# Reading the interface between a minibinder and CsoR

The target was CsoR, a copper-sensing transcriptional repressor from Clostridia. Its binding site ran along helices and adjoining loops, where exposed hydrophobic side chains lay among charged ones.

Target sequence: MEDRNQTKYDKAMVNRLARATGHLKMVKQMVEDGRDCSEVLIQLAAVKSAVNGAGKEVLKQYMEECVEEELEFQDKEGLGKLKKGIDSFIK

Starting minibinder, 93 residues: MREIVDELLELFEEFLEQLRRVKELMRRSKDNRELRRAQRIVLEQLEILIDAVTDATFDEDVSEEDLRAVISSAREVKTAQQRAIERHRRALQ

Predicted structure:
Amino acid sequence: MEDRNQTKYDKAMVNRLARATGHLKMVKQMVEDGRDCSEVLIQLAAVKSAVNGAGKEVLKQYMEECVEEELEFQDKEGLGKLKKGIDSFIK
Amino acid sequence: MREIVDELLELFEEFLEQLRRVKELMRRSKDNRELRRAQRIVLEQLEILIDAVTDATFDEDVSEEDLRAVISSAREVKTAQQRAIERHRRALQ
């Protein structure tokens, strides 16, 4: 049960996503309230930027883990999984 | 951009393989300054490639010209490192 998720994300990643989630919920409320369109777009751009930042950190952590696995003479299977994972992001 | 990312990923995988080869040679050799330098160079390239892939993947206005420069530089480093690694491998026979 504890070993079902092999990737260990730190609390900073979870907190980053939690903040982006809360921000998007606020934007949804702004739309329901009929707030000014330009203000809504500004907030949506901020949420988009936050989500992109999270994606960059996830990918960076994945690739850094591949380097660490290589430094420890761990299974080369990680190299194959790296290519498959990255292909999922690109396309 | 997809072709650029494909090339960056290929280089990343190739430098991971070089890292493995350098580590194997270092394990079989007494403390060798040239092998330690080779490892530092490979690790630096891996870091550069990680940044390039993450920037290219998430479309943060990254310059395609800058990414192509990273690719060109990495290819030159790869070739030089391949030669250095092979020299040390043959010296251990």
């Amino acid at each position: 049960m504890e070993d079902r998720n092999q990737t260990k994300y730190d609390k900073a990643m979870v907190n980053r996503l939690a903040r982006a989630t809360g921000h998007l919920k606020m934007v949804k409320q702004m739309v329901e309230d009929g707030r000014d369109c330009s203000e809504v777009l500004i907030q949506l751009a901020a949420v988009k930027s936050a989500v992109n930042g999270a994606g960059k950190e996830v990918l960076k952590q994945y690739m850094e883990e591949c380097v660490e696995e290589e430094l420890e003479f761990q299974d080369k299977e990680g190299l194959g999984k790296l290519k498959k994972g990255i292909d999922s992001f690109i396309k | 951009m997809r072709e650029i990312v494909d090339e960056l990923l290929e280089l990343f995988e190739e430098f991971l393989e070089q890292l493995r080869r350098v580590k194997e040679l270092m394990r079989r050799s007494k403390d060798n300054r040239e092998l330690r330098r080779a490892q530092r160079i490979v690790l630096e390239q891996l870091e550069i490639l990680i940044d390039a892939v993450t920037d290219a993947t998430f479309d943060e206005d990254v310059s395609e010209e800058d990414l192509r420069a990273v690719i060109s530089s990495a290819r030159e480093v790869k070739t030089a490192q391949q030669r250095a690694i092979e020299r040390h491998r043959r010296a251990l026979q």

All structures and outcomes here were computed predictions, and none was tested experimentally.

The binder's first helix initially reached from target Ile90 past Val67 to Phe73, while its second lay along the stretch from target Gly55 to Leu71. Each candidate was made from the best design so far, called the reference, and compared with it.

## The second helix and its neighbors

The first candidate had glutamate in place of Asp51, alanine in place of Thr54 and valine in place of Thr57. The aspartate had grazed target Lys60, and both threonines had touched target Leu59, the first also meeting Lys60 and the second Phe89. The modelled interaction got stronger, making this the reference. Binder Glu51 formed salt bridges with target Lys56 and Lys60, Ala54 lay against both, and Val57 added target Ile86. Longer acidic reach and a more hydrophobic contact may both have helped.

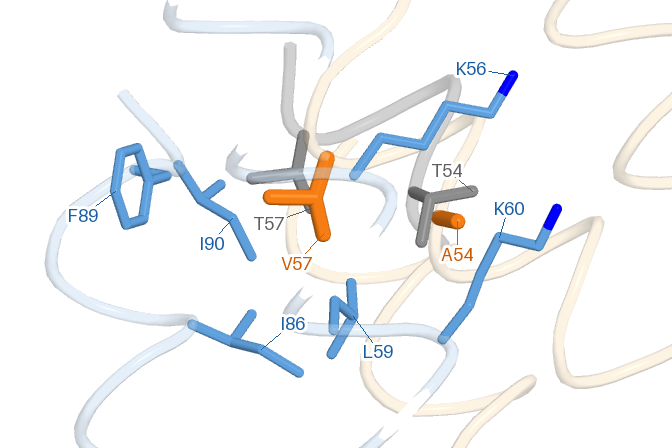
Valine in place of Thr57 and alanine in place of Thr54, with old side chains gray, new ones orange, and target residues, including Lys56, Leu59 and Ile86, blue. Each close-up shows one of several predicted models, with close polar atoms joined by dashes; a bond that most other predictions lack is treated as absent in the text.

Next came tyrosine in place of Arg2, leucine in place of Phe58 and lysine in place of Glu60. The arginine had paired with target Asp87 and touched Ile90, the phenylalanine had covered target Asn52, Gly55, Lys56, Leu59 and Phe89, and the glutamate had paired with target Lys48. This candidate came out far behind in the prediction. Both salt bridges vanished and leucine covered less surface, losses that probably added up.

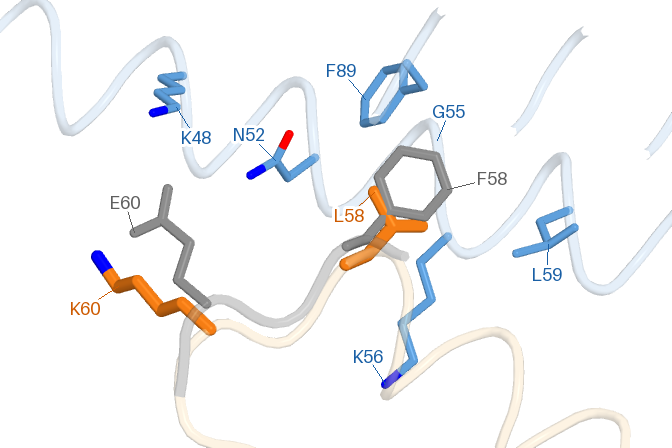
Leucine in place of Phe58 and lysine in place of Glu60, near target Lys48, Lys56 and Phe89.

Another candidate combined phenylalanine in place of Leu16, threonine in place of Lys23 and isoleucine in place of Phe58. The originals had touched, respectively, target Cys66 and Val67, Leu71 and Phe73, and the patch around Gly55. The mutations were predicted to destabilize the complex severely. The binder could not be placed reliably, so no contacts could explain why.

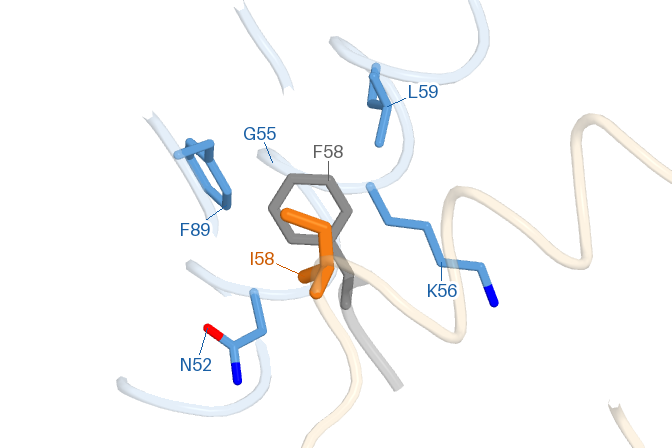
Isoleucine in place of Phe58, with target Gly55, Leu59 and Phe89.

Tyrosine in place of Phe58, on that same patch, came with isoleucine in place of Arg20 and aspartate in place of Glu24. The arginine had paired with target Glu70, while the glutamate had no steady partner. The prediction came out about level, and the reference stayed. Tyrosine kept the ring's contacts, suggesting that either aromatic fitted. Isoleucine lost the salt bridge, with no evident net cost in this combination.

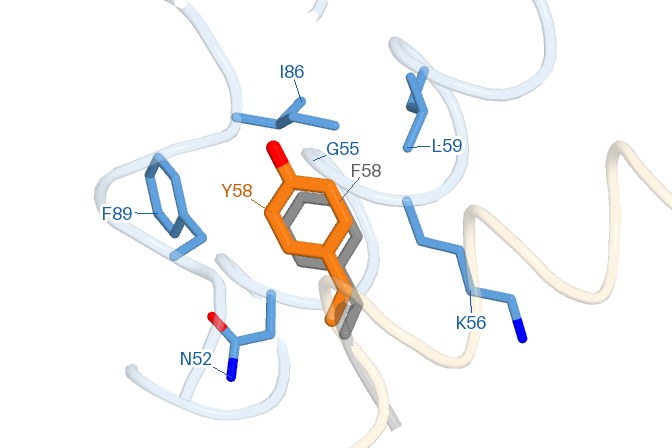
Tyrosine in place of Phe58, beside target Asn52, Leu59 and Phe89.

Lysine in place of Arg2, asparagine in place of Lys23 and tyrosine in place of Ala54 followed. The old residues had met target Asp87 and Ile90, Leu71 and Phe73, and Lys56 and Lys60, respectively. The modelled interaction became much weaker, with no trustworthy binding arrangement. Tyrosine may have been too bulky for alanine's space, though that remained a guess.

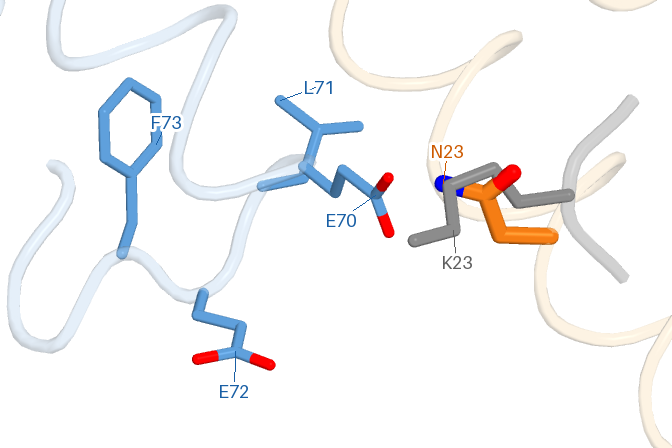
Asparagine in place of Lys23, with target Leu71 and Phe73.

## The hydrophobic middle and the loop at target Phe73

The next candidate carried alanine in place of Lys23, lysine in place of Leu43 and threonine in place of Val53. The old lysine had touched target Leu71 and Phe73, the leucine target Leu71, and the valine target Met63. It came out ahead in the prediction and became the reference. The new residues kept those partners, except that alanine touched only Phe73. Binder Arg20 now also met target Phe73 and hydrogen-bonded to the backbone of target Gln74, while binder Val57 gained target Ile90. Removing a long, positive neighbor may have let the arginine settle against the loop.

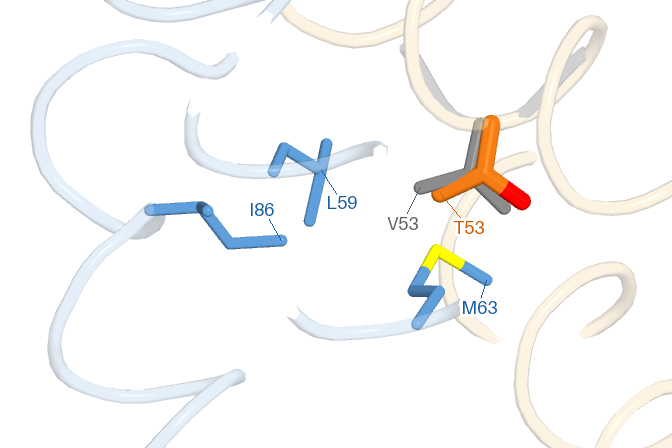
Threonine in place of Val53, near target Leu59, Met63 and Ile86.

Isoleucine in place of Leu9, serine in place of Leu46 and alanine in place of Thr53 changed residues resting, respectively, on target Leu79 and Lys83, on Val67 and on Met63. A large destabilization was predicted. Isoleucine met target Ile86 instead, serine hardly reached Val67, and alanine stayed on Met63. Trading a hydrophobic leucine for a small polar residue plausibly loosened the middle of the interface.

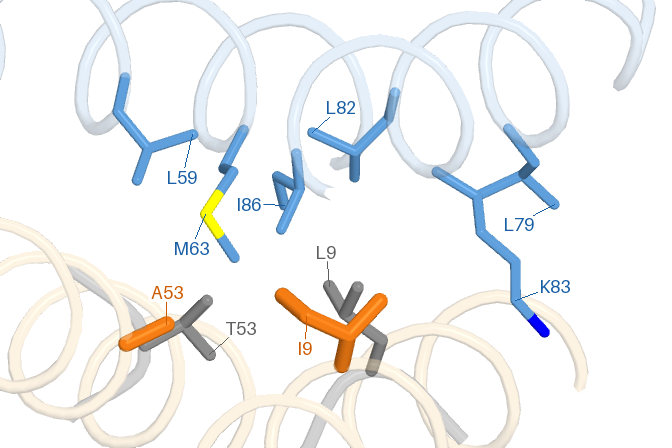
Isoleucine in place of Leu9 and alanine in place of Thr53, among target Met63, Leu79 and Ile86.

Then came leucine in place of Lys43, isoleucine in place of Thr53 and alanine in place of Phe58, where the old residues had touched target Leu71, Met63 and the Gly55 patch, respectively. The modelled interaction weakened. Leucine only brushed target Val67, isoleucine kept Met63, and alanine retained just Lys56. Losing the broad aromatic surface seemed the likeliest cause.

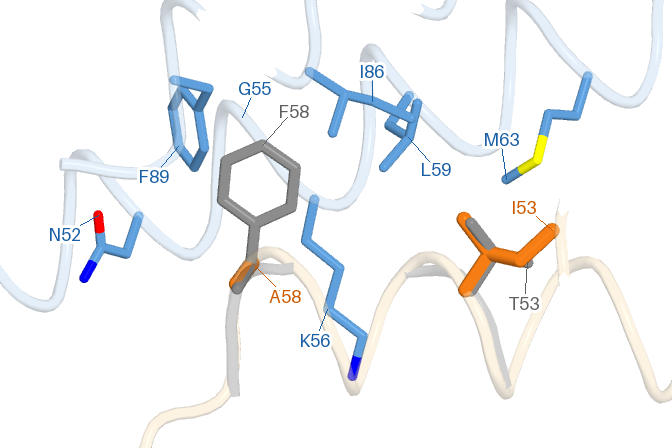
Alanine in place of Phe58 and isoleucine in place of Thr53, with target Lys56, Met63 and Phe89.

Glutamate in place of Arg20 was joined by alanine in place of Leu49 and leucine in place of Ala54. The arginine had engaged target Glu70, Phe73 and Gln74, the leucine had grazed target Met63, and the alanine had touched target Lys56 and Lys60. This candidate fell behind in the prediction. Although binder Leu54 added target Leu59, the glutamate found no partner, and binder Ala23 and Glu24 lost target Phe73. Repulsion from target Glu70 may have pushed this region apart.

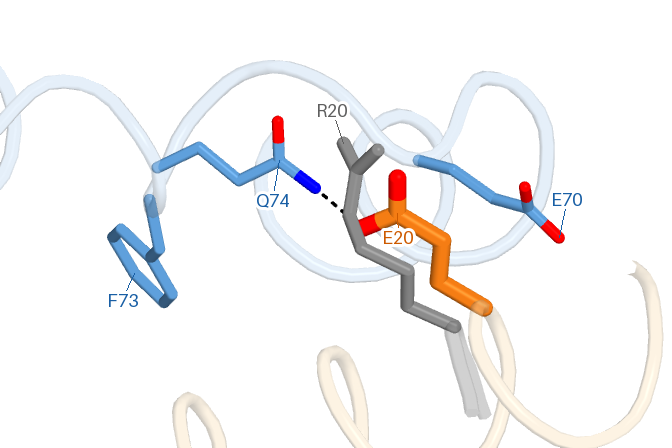
Glutamate in place of Arg20, near target Glu70, Phe73 and Gln74.

Methionine in place of Arg20, facing the same loop, came with valine in place of Arg27 and alanine in place of Leu46. The latter two originals had touched target Phe73 and Val67, respectively. The set was predicted to destabilize the complex. Valine kept its contact, but methionine and alanine only skimmed the target. Methionine cannot supply arginine's salt bridge, and alanine fills less space than leucine, so either could have been responsible.

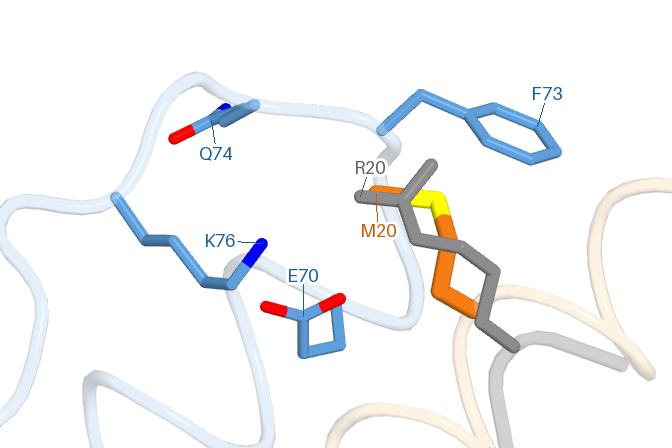
Methionine in place of Arg20, beside target Glu70, Phe73 and Gln74.

## The two ends of the interface

The following candidate had isoleucine in place of Leu19, glutamine in place of Arg27 and methionine in place of Asp59. The leucine had touched target Leu71 and the arginine target Phe73, while the aspartate's backbone had hydrogen-bonded to target Lys91. These mutations were predicted to stabilize the complex and were carried forward. All those contacts survived, and binder Met59 also lay against target Asn52 and Lys56. That extra packing was a plausible source of the gain, although methionine was never tried alone.

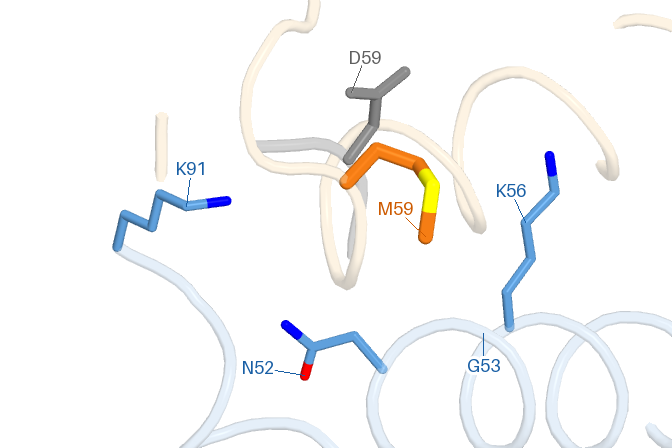
Methionine in place of Asp59, near target Asn52, Lys56 and Lys91.

Valine in place of Phe12, isoleucine in place of Arg20 and aspartate in place of Glu60 came next. The phenylalanine had nestled among target Met63, Cys66, Val67 and Leu79. The arginine had held target Glu70, Phe73 and now Asp75, and the glutamate had paired with target Lys48. The prediction put this candidate far behind. Aspartate kept its salt bridge, but valine and isoleucine made only glancing contacts, and the first helix lost target Phe73. Since isoleucine had been tolerated earlier, the missing ring was a likely cause, though the arginine had since acquired more contacts to lose.

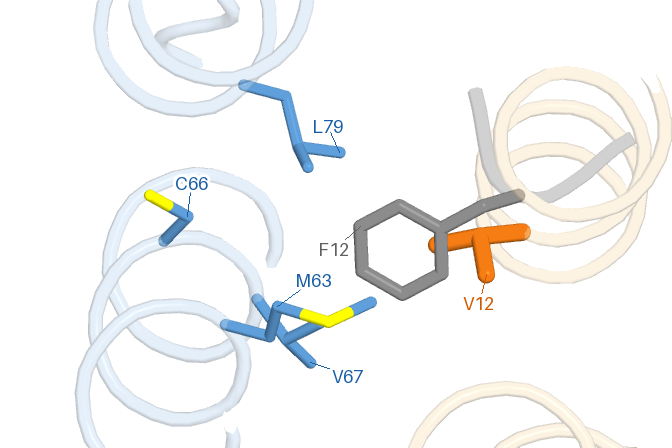
Valine in place of Phe12, among target Met63, Cys66, Val67 and Leu79.

Toward the binder's amino terminus, isoleucine in place of Met1 accompanied lysine in place of Arg2 and tyrosine in place of Glu13. The methionine had brushed target Ile90 and Lys91, the arginine had engaged target Asp87 and Ile90, and the glutamate had touched target Leu79. A weaker modelled interaction resulted. Isoleucine had no steady partner, and tyrosine hydrogen-bonded to the backbone of target Leu79. Lysine touched target Ile90 and Lys91 but formed no salt bridge, and target Asp87 now lay near binder Asp6. Poorer charge pairing may have outweighed the new bond.

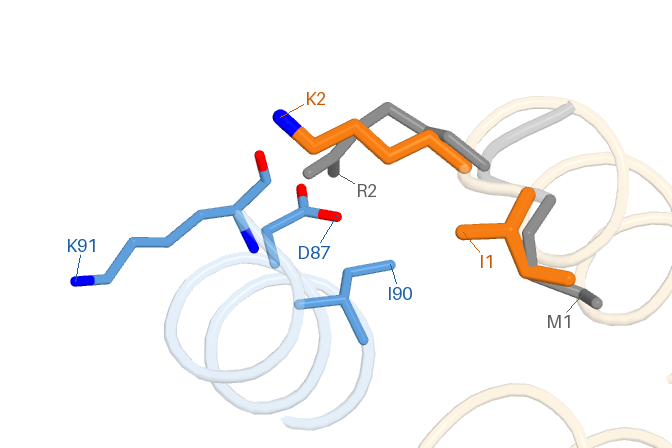
Lysine in place of Arg2 and isoleucine in place of Met1, with target Asp87, Ile90 and Lys91.

## Along the paired helices

Another candidate introduced methionine in place of Leu46, glutamate in place of Val57 and tyrosine in place of Phe58. The leucine had touched target Val67, the valine target Leu59, Ile86 and Ile90, and the ring the target's Gly55 patch. It came out behind in the prediction. Methionine kept its partner, but glutamate lost target Ile86, and tyrosine lost target Phe89 while gaining a backbone hydrogen bond to Asn52. With tyrosine previously tolerated, a charge among hydrophobic residues was the stronger suspect.

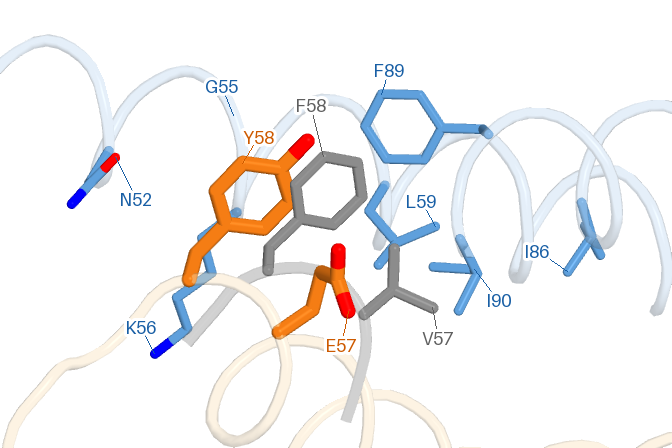
Tyrosine in place of Phe58 and glutamate in place of Val57, near target Leu59, Ile86 and Phe89.

Proline in place of Leu9 arrived with glycine in place of Asp55 and aspartate in place of Glu60. The leucine had rested on target Leu79 and Lys83, and the acids had paired with target Lys56 and Lys48, respectively. The modelled interaction weakened sharply. Proline touched target Ile86 instead, and both salt bridges disappeared. Proline and glycine also tend to unsettle helices, which probably compounded the loss.

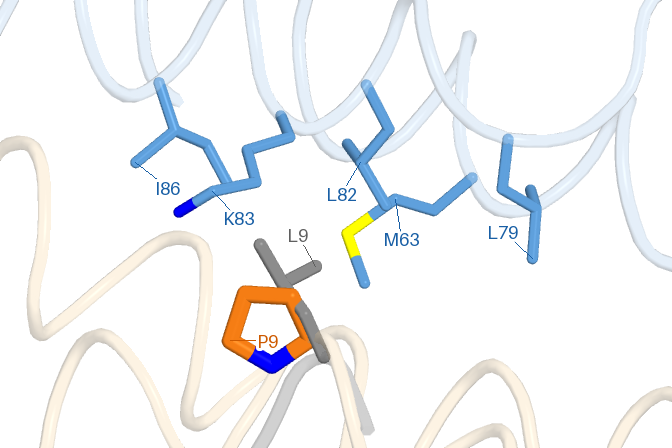
Proline in place of Leu9, beside target Leu79, Lys83 and Ile86.

Histidine in place of Glu13 was combined with phenylalanine in place of Ile50 and glutamine in place of Glu51. Binder Glu13 had touched target Leu79, Ile50 had lain on target Lys60, Met63 and Glu64, and Glu51 had bridged target Lys56 and Lys60. The complex was predicted to be much less stable. Histidine kept its partner and phenylalanine added target Val67, but glutamine offered only a hydrogen bond to Lys60, and binder Met59 lost its packing. Lost charge pairing, perhaps with crowding by the ring, could explain the result.

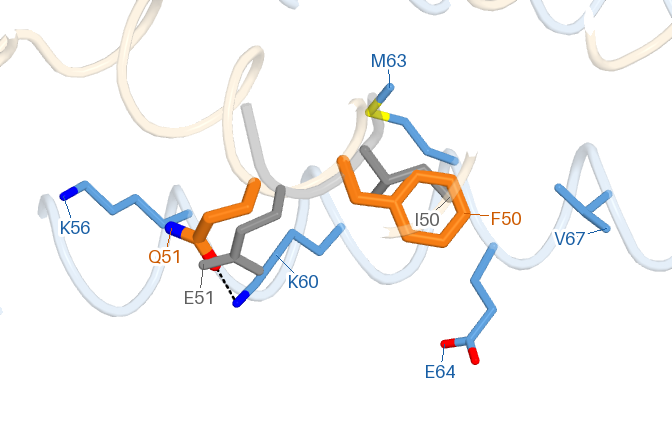
Phenylalanine in place of Ile50 and glutamine in place of Glu51, with target Lys56, Lys60 and Met63.

Isoleucine in place of Leu16 came with histidine in place of Glu24 and glutamate in place of Asp55. The leucine had touched target Cys66, Val67 and Glu70, the glutamate target Phe73, and the aspartate had paired with target Lys56. This candidate trailed the reference in the prediction. Isoleucine and the new glutamate kept their partners, but histidine had none, and binder Arg20 and Ala23 stopped packing against target Phe73. A looser hold on the loop was a possible reason.

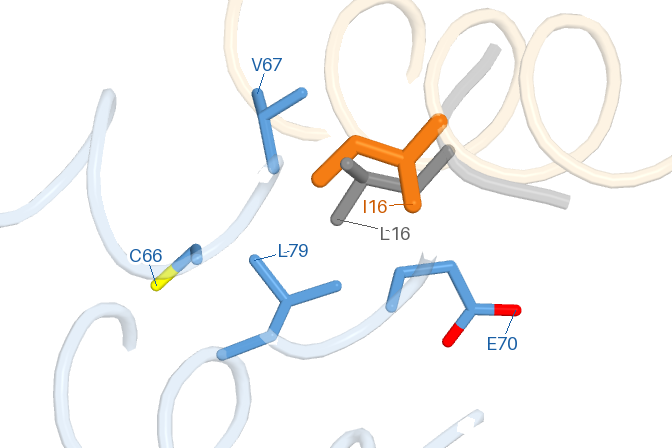
Isoleucine in place of Leu16, near target Cys66, Val67 and Glu70.

## The whole interface

The best design was the reference established when Met59 was introduced. It carried binder Glu51, Ala54 and Val57 from the first accepted candidate, Ala23, Lys43 and Thr53 from the second, and Ile19, Gln27 and Met59 from the third. It came out far ahead of the start in the prediction, with a confidently modelled interface.

Final sequence: MREIVDELLELFEEFLEQIRRVAELMQRSKDNRELRRAQRIVKEQLEILIEATADAVFMEDVSEEDLRAVISSAREVKTAQQRAIERHRRALQ

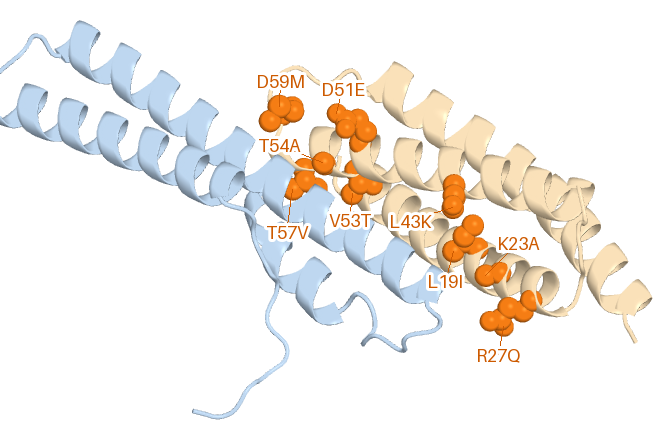
The final complex, with the target pale blue, the binder pale orange and side chains that differ from the start as orange spheres.

Because mutations came in groups, preferences at single positions remained inferences. The predictions favored aromatic rings at binder positions 12 and 58, against the target's Met63 and Gly55 regions. They also favored aliphatic packing from binder Leu9, Leu16, Leu46, Ile50 and Val57, small residues at 23 and 54, and methionine at 59.

Around that hydrophobic center, they favored complementary charges: binder Arg2 facing target Asp87, binder Arg20 facing target Glu70 and Asp75, and binder acids at 51, 55 and 60 facing target Lys48, Lys56 and Lys60. They generally disfavored shrinking the rings or binder Leu46, removing or reversing those charges, enlarging binder positions 50 and 54, charging position 57, and placing proline or glycine within the contacting helices.